# Tuning a nanobody against a PilT domain protein

The starting design is a nanobody modelled against a largely helical face of a PilT protein domain-containing protein from Gammaproteobacteria. Every structure and outcome here is computed, not measured.

Target: MYLLDTNVISELRKSGTNRLDQNVRRWAESVSAEHLYLSVITMAELEMGVLSLERRDPQQAMPLRIWLNQVVKTHFQGRILDITQNVASHYAQINVPNRVAVMDGLIAATAMANNLVVVTRNTADFPTVRAINPFEFE

Starting nanobody: QVQLQESGGGLVQAGGSLRLSCKASGINSRFLLSTWYRQAPGKERELVALINLAGGTETVDSVKGRFTISRDNVQNTVYLEMNNLKPEDTAVYYCNAYAERNGLGYWGQGTQVTVSS

A model of the two together, with the target as the first chain:
């Protein structure tokens, strides 16, 4: 059971091109889609990215808006995890004695509350939970 | 190996019609989203039409009323019916699709459409 952070889901959008990292492709093909989860924090980060591009270049943003609304939201329906009271409790534990970045801390707390492995390019950002880097998948 | 293969392109006179096909192979899956894009020489790839899992369709304003996207789930093929073609429709047409089974997107190699005046 896996919780994808933003850098991984953003890389997966490159599917079908020679620009998608081949290790990430092999990893994604090796796991069952029903075992993949997102945090509402990741959804917020994706939405922020689309909104920012829509302000600068609406035509270039259109494919990203369609991908977020029609692919991501449909594919992950029922598997986008909220920040619950239990997540908040885990978040507090992560930040004592040493503070972490807010967004990374909330993703880590979501993974702890739901017994998930964080999937990220930056495993060093998640020292308190099990994390894997699909860019290094063999 | 999953592949999308476009076909049906060619040379046609202005006002003519073509039907493009995009056939998926190497995967047994429905598609969350199937999209036709086009790219004219020296321009960026632009969206033309899409069809989602529920069968809802959208087309961009420049081709609305002239182009129709459809799908045959038995043949695992998406179509773009192009009518009343104009020289400005000249481009390489690409299909893109996201599989329901794995959530991954795939692109075809493209098919050339040339509309002469």
């Amino acid at each position: 059971m896996y919780l994808l952070d933003t850098n991984v889901i953003s890389e997966l959008r490159k599917s079908g091109t020679n620009r998608l990292d081949q290790n990430v492709r092999r990893w994604a093909e090796s796991v069952s889609a029903e075992h993949l989860y997102l945090s509402v924090i990741t959804m917020a980060e994706l939405e922020m990215g689309v909104l920012s591009l829509e302000r600068r270049d609406p035509q270039q943003a259109m494919p990203l808006r369609i991908w977020l609304n029609q692919v991501v939201k449909t594919h992950f329906q029922g598997r986008i995890l909220d920040i619950t009271q239990n997540v908040a409790s885990h978040y507090a534990q992560i930040n004592v004695p040493n503070r972490v970045a807010v967004m990374d801390g909330l993703i880590a707390a979501t993974a702890m509350a739901n017994n998930l492995v964080v999937v990220t390019r930056n495993t060093a950002d998640f020292p308190t939970v099990r994390a894997i880097n699909p860019f290094e998948f063999e | 190996q999953v592949q999308l293969q476009e076909s049906g392109g060619g040379l046609v006179q202005a006002g003519g019609s073509l039907r493009l096909s995009c056939k998926a192979s190497g995967i047994n899956s429905r598609f969350l989203l199937s999209t036709w894009y086009r790219q004219a020489p020296g321009k960026e790839r632009e969206l033309v039409a899409l069809i989602n899992l529920a069968g809802g369709t959208e087309t961009v304003d420049s081709v609305k009323g002239r182009f129709t996207i459809s799908r045959d789930n038995v043949q695992n093929t998406v179509y773009l019916e192009m009518n009343n073609l104009k020289p400005e429709d000249t481009a390489v047409y690409y299909c893109n699709a996201y599989a329901e089974r794995n959530g991954l997107g795939y692109w075809g190699q493209g098919t050339q459409v040339t509309v002469s005046s």

Numbering is sequential along each chain, not by an antibody scheme. The nanobody's CDR1 (Leu32, Leu33) and CDR2 (Leu50, Asn52) lie along the target's helical stretch from Ile66 to His75. CDR3 reaches from there to the helix carrying Ala28 and Glu29 and, with framework Trp107, to the target's Ser15–Gly16 loop.

Replacements are always in the nanobody. Each mutant is made from, and compared with, the best design so far, called the template.

## 1. p.Asn102Leu

Asn102 in CDR3 only grazes the target's Ala33 and His75. Replacing it with leucine is predicted to weaken binding. Leucine adds only faint contact with target Ala28 and Val31. Elsewhere, nanobody Leu47 gains target Met62 while nanobody Leu33 loses target Gln70. The hydrophobic side chain seems to find no firm seat in this template.

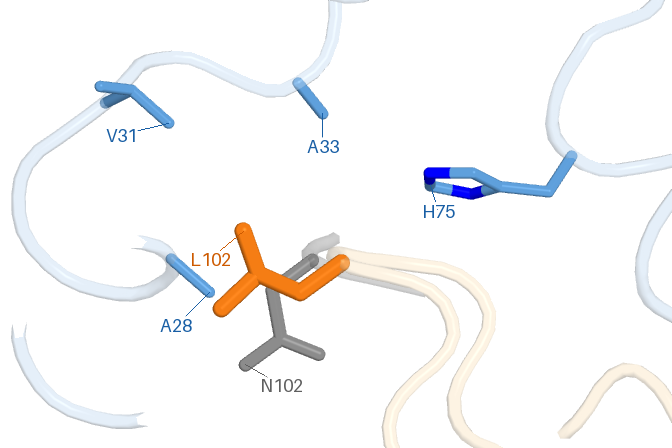
p.Asn102Leu near Ala28, Val31, Ala33 and His75, with the old side chain gray, the new one orange and target residues blue. Here and below, any dashes link polar atoms that lie close in one sampled model; the discussion ignores those that don't recur across predictions.

## 2. p.Leu33Trp, p.Tyr98Leu and p.Gly105Thr

Leu33 rests on the target's Ile66, Gln70 and Val71. In CDR3, Tyr98 meets target Trp67 and Val71 and hydrogen-bonds to the Arg13 backbone, while Gly105's backbone bonds to target Ser15. The mutant is far less likely to bind, by the model, and cannot be placed reliably. Added bulk or the lost aromatic ring could be responsible.

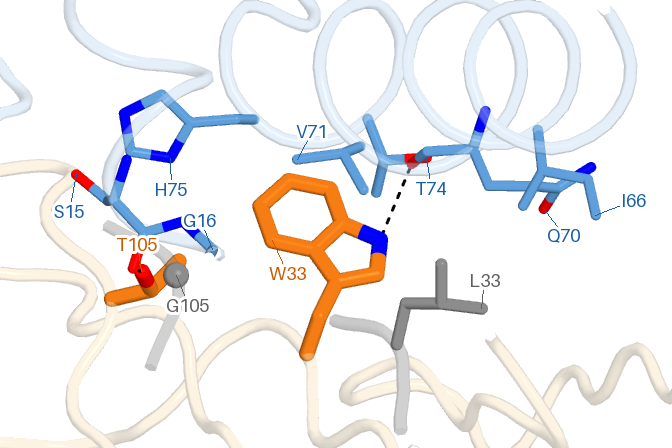
p.Gly105Thr and p.Leu33Trp with target Ser15, Gly16, Ile66, Gln70 and Val71.

## 3. p.Asn52Met, p.Glu100Leu and p.Gly105Thr

Asn52 hydrogen-bonds to the target's Gln70, Glu100 in CDR3 brushes His75, and Gly105 holds Ser15. Together the replacements are predicted to weaken binding greatly, leaving the pose uncertain. Methionine lacks asparagine's amide, and branched threonine may restrict the backbone, but neither effect is isolated.

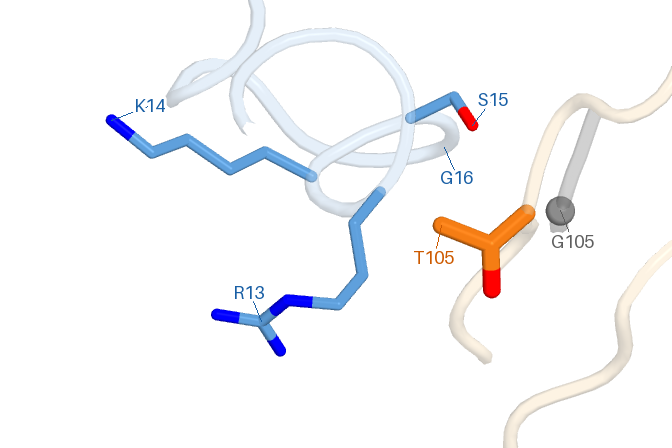
p.Gly105Thr beside target Arg13 to Gly16.

## 4. p.Leu32Phe, p.Leu33Lys and p.Gly105Ala

Leu32 covers the target's Val71, Thr74 and His75, Leu33 lies on the same helix, and Gly105 adjoins Ser15. By the model, this mutant is much less likely to bind. No dependable pose emerges. Lysine's charge may suit the surface around target Ile66 and Val71 poorly, though any of the replacements could contribute.

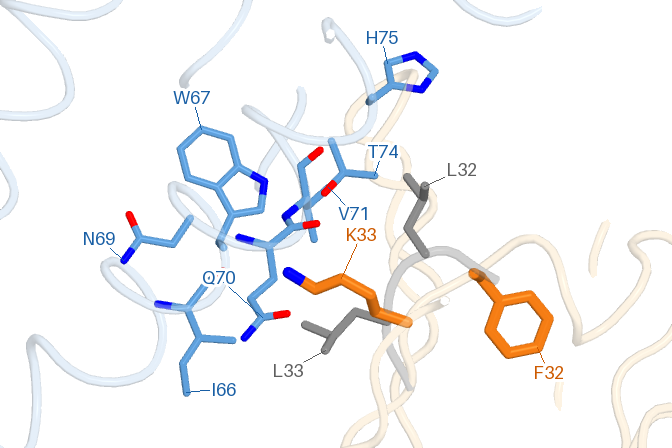
p.Leu33Lys and p.Leu32Phe, laid onto the template's pose, with target Ile66, Gln70, Val71, Thr74 and His75.

## 5. p.Leu50Ile, p.Tyr98His and p.Gly103Tyr

Leu50 contacts the target's Ile66, Tyr98 bridges Arg13 and Trp67, and Gly103 in CDR3 just reaches Val71 and His75. A large weakening of binding is predicted. With the placement unresolved, contacts offer no explanation, although both CDR3 replacements bring polar groups toward a mostly nonpolar surface.

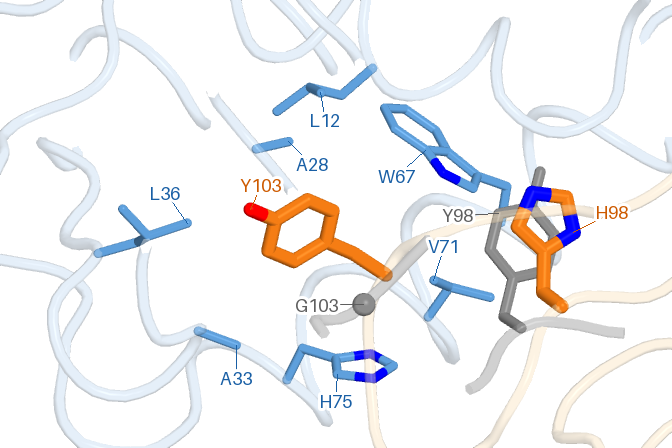
p.Gly103Tyr and p.Tyr98His with target Leu12, Leu36, Trp67, Val71 and His75.

## 6. p.Leu32Met, p.Tyr98Trp and p.Gly103Phe

Leu32 lies over the target's Val71, Thr74 and His75, Tyr98 bonds to the Arg13 backbone, and Gly103 makes little contact. This combination is predicted to strengthen binding and becomes the template.

Phe103 settles among the target's Ile9, Leu12, Val71, Val72, His75 and Phe76. Trp98 gives up the hydrogen bond but spreads across target Arg13, Ser15, Trp67 and Val71. Nanobody Arg101 gains a backbone hydrogen bond with target Ala33, while Met32 keeps only target His75 and Leu33 loses target Ile66. Filling a hydrophobic pocket is a plausible benefit, but the credit cannot yet be divided.

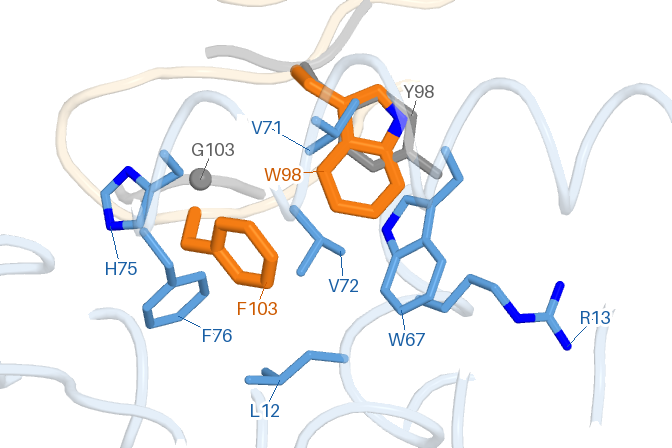
p.Gly103Phe and p.Tyr98Trp with target Leu12, Arg13, Trp67, Val71, His75 and Phe76.

## 7. p.Leu33Phe, p.Leu50Met and p.Leu104Lys

Leu33 touches the target's Gln70 and Val71, Leu50 touches Ile66, and Leu104 in CDR3 leans on Ser15, Ala28 and Glu29. The model makes this mutant less likely to bind. Phe33 and Met50 both reach target Ile66, and Lys104 forms a salt bridge with target Glu29. That ion pair may not repay the loss of leucine's packing and of nanobody Arg101's backbone bond.

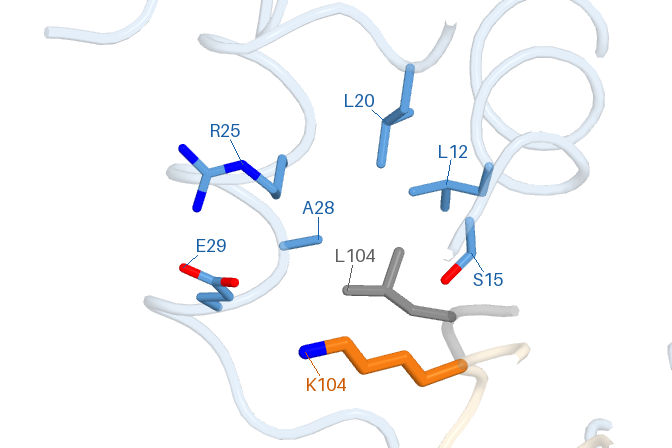
p.Leu104Lys with target Ser15, Arg25, Ala28 and Glu29.

## 8. p.Trp98Tyr

Trp98 spans the target's Arg13, Ser15, Trp67 and Val71. Restoring tyrosine is predicted to weaken binding. The hydrogen bond to the Arg13 backbone returns, but packing against Arg13 and Ser15 disappears. This isolates a benefit of tryptophan, whose broader ring apparently outweighs the bond.

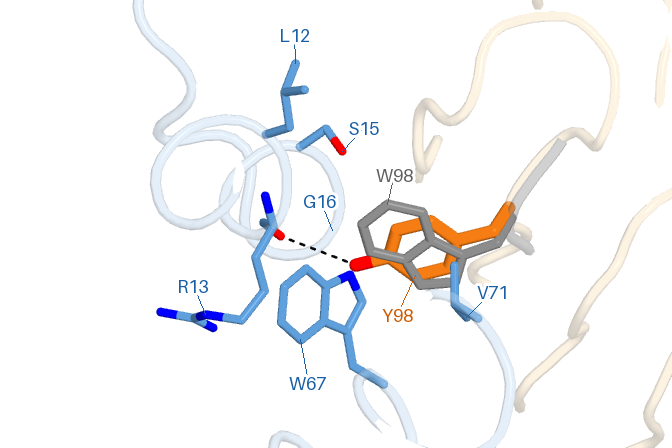
p.Trp98Tyr with target Arg13, Ser15, Trp67 and Val71.

## 9. p.Phe103Trp

Phe103 occupies the target pocket lined by Ile9, Leu12, Val71, Val72, His75 and Phe76. With tryptophan, the nanobody is far less likely to bind, by the model. The new ring keeps those neighbours and adds target Trp67, but nanobody Arg101 loses its bond with target Ala33. An oversized ring may displace the loop.

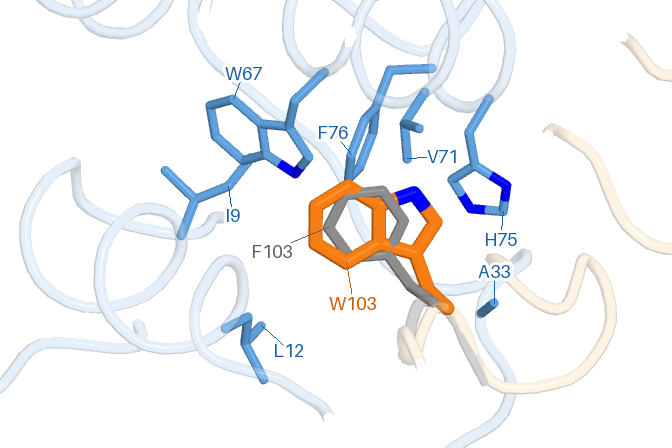
p.Phe103Trp with target Ile9, Leu12, Ala33, Trp67 and Phe76.

## 10. p.Phe103Tyr

This replacement adds a hydroxyl to the ring in the same pocket. Predicted binding weakens sharply. Tyr103 retains the target's Ile9, Leu12, His75 and Phe76 but loses Val71 and Val72. Burying a hydroxyl without a partner is costly, so the pocket probably selects for both size and nonpolar character.

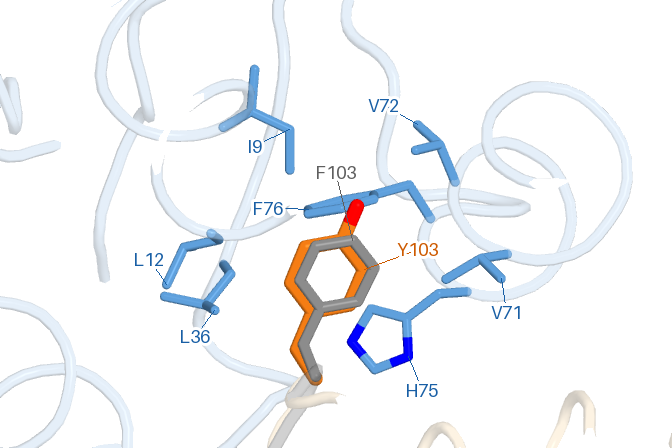
p.Phe103Tyr with target Ile9, Leu12, Val71, Val72 and Phe76.

## 11. p.Asn52Tyr, p.Leu53Ile and p.Glu58Ala

In this template, CDR2's Asn52 and Glu58 only skim the target's Gln70, and Leu53 has no lasting contact. The mutant is less likely to bind, according to the model. Tyr52 lies against Gln70, but nanobody Leu33 loses that residue, and neither Ile53 nor Ala58 engages the target. The new contact may merely displace an old one.

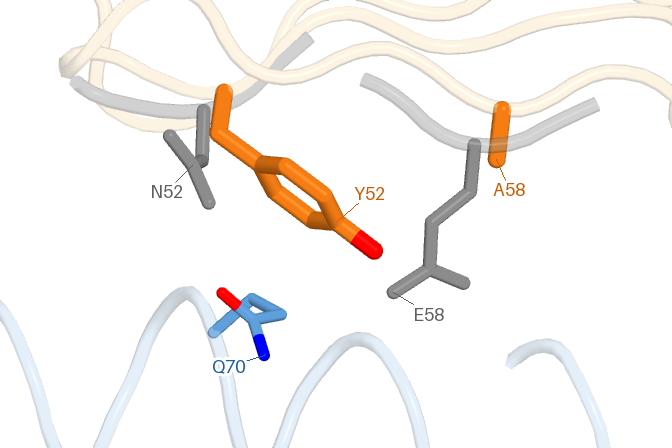
p.Asn52Tyr and p.Glu58Ala near target Gln70.

## 12. p.Gly105Arg

Gly105 shares a backbone hydrogen bond with the target's Gly16. Arginine here is predicted to weaken binding. It keeps that bond and adds others to target Arg13 and Ser15, so the contacts do not explain the result. Every mutant lacking Gly105 has fared worse, suggesting that glycine's conformational freedom matters, though only this one tests it alone.

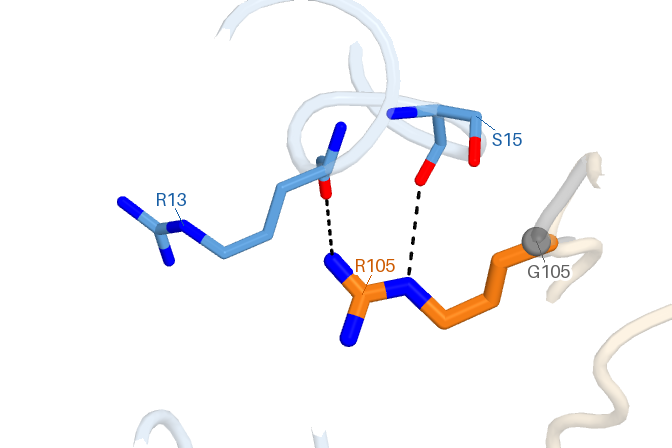
p.Gly105Arg with target Arg13 and Ser15.

## 13. p.Leu33Met

Leu33 sits against the target's Gln70 and Val71. Methionine leaves the nanobody less likely to bind, by the model, despite keeping both and reaching target Ile66. The contacts give no clear cause, though a more flexible side chain may cost more to immobilize.

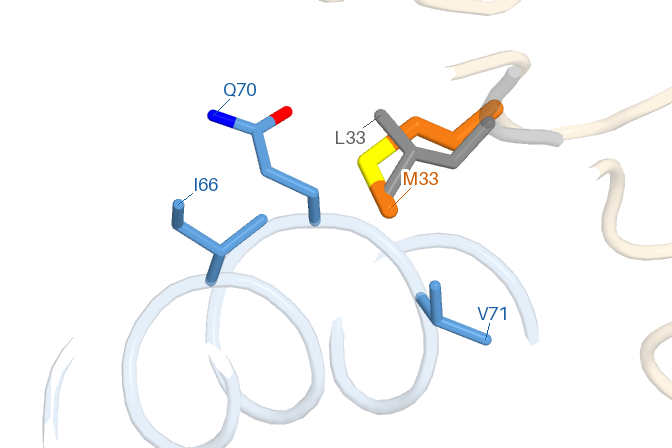
p.Leu33Met with target Ile66, Gln70 and Val71.

## 14. p.Leu50Gln

Leu50 makes a nonpolar contact with the target's Ile66. The prediction for glutamine is weaker binding. Gln50 scarcely reaches Ile66, and its polar amide is probably a poor match for that hydrocarbon side chain.

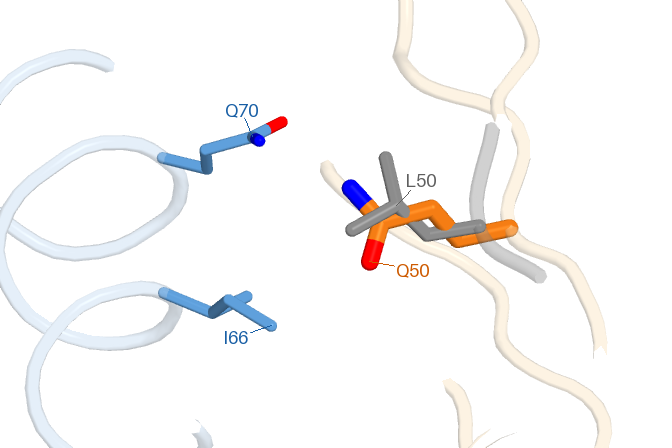
p.Leu50Gln with target Ile66 and Gln70.

## 15. p.Arg101Trp

Arg101 in CDR3 bonds to the target's Ala33, backbone to backbone. Tryptophan leaves predicted binding about the same, and the template stays. The bond persists and nanobody Phe103 gains target Trp67. Because position 101 interacts through its main chain, its side chain seems to matter little.

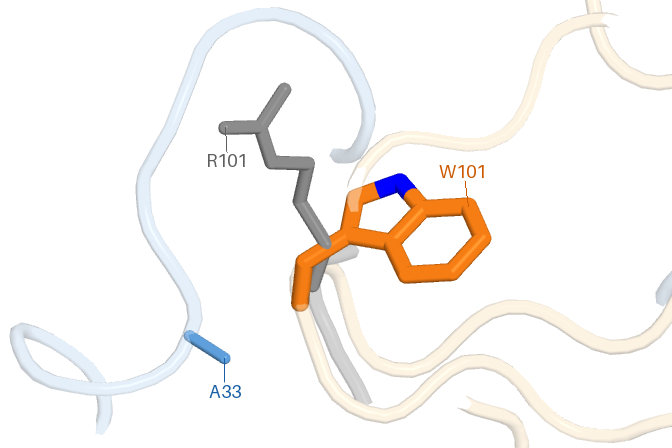
p.Arg101Trp beside target Ala33.

## 16. p.Leu50Trp

Leu50's partner on the target is still Ile66. Tryptophan is predicted to strengthen binding, and this mutant becomes the template. Trp50 covers both Ile66 and Gln70. The nanobody's Met32, Leu33 and framework Tyr37 also gain target Val71, Ile66 and Pro63, respectively. The broad ring probably seats the nanobody more snugly along the helix.

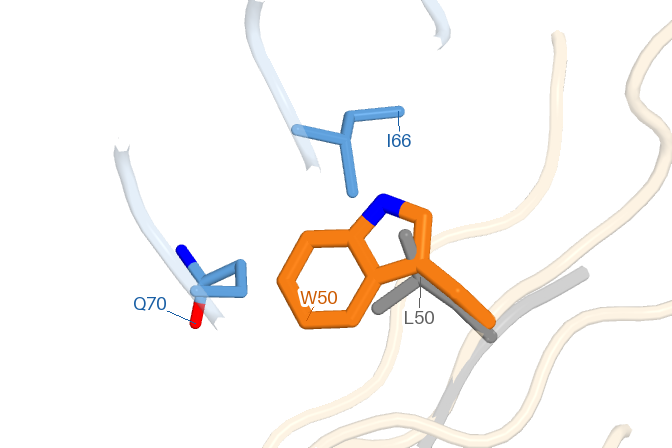
p.Leu50Trp with target Ile66 and Gln70.

## 17. p.Asn102Leu

Asn102 now lightly touches the target's Ala28 and Ala33. With leucine, the mutant is more likely to bind, by the model, and is carried forward. Leu102 rests against target Glu29, nanobody Ala99 gains a backbone bond to target His75, and Phe103 reaches target Trp67. Nanobody Met32 and Leu104 release target Val71 and Ser15, respectively.

The same replacement was unfavorable in mutant 1. The intervening changes, perhaps especially neighbouring Phe103, may position the loop so that leucine finds a seat.

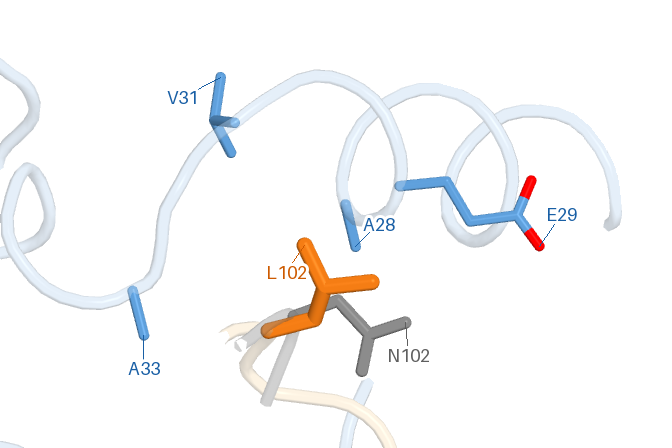
p.Asn102Leu with target Ala28, Glu29, Val31 and Ala33.

## The final design and what the target favors

The best design overall carries p.Leu32Met, p.Leu50Trp, p.Tyr98Trp, p.Asn102Leu and p.Gly103Phe. It has a confidently modelled interface and is far more likely to bind than the start, by the model.

Final nanobody: QVQLQESGGGLVQAGGSLRLSCKASGINSRFMLSTWYRQAPGKERELVAWINLAGGTETVDSVKGRFTISRDNVQNTVYLEMNNLKPEDTAVYYCNAWAERLFLGYWGQGTQVTVSS

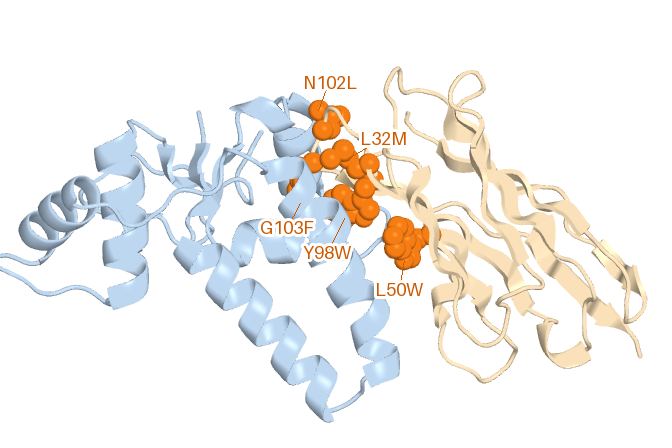
The final complex, with the target pale blue, the nanobody pale orange and side chains that differ from the start as orange spheres.

The predictions favor phenylalanine at nanobody position 103, in the target pocket formed by Ile9, Leu12, Val71, Val72 and Phe76. They favor tryptophan at 98, between target Arg13 and Trp67, and at 50, over target Ile66 and Gln70. Leucine suits position 33 and, once these rings are present, position 102. Met32 and Leu104 remain, although neither is tested alone.

Backbone hydrogen bonds from nanobody positions 99, 101 and 105 border this core, with tryptophan tolerated at 101 and glycine preferred at 105. The predictions argue against a larger or hydroxylated ring at 103, a polar amide at 50, and assuming that an extra hydrogen bond or salt bridge will outweigh well-fitted nonpolar packing.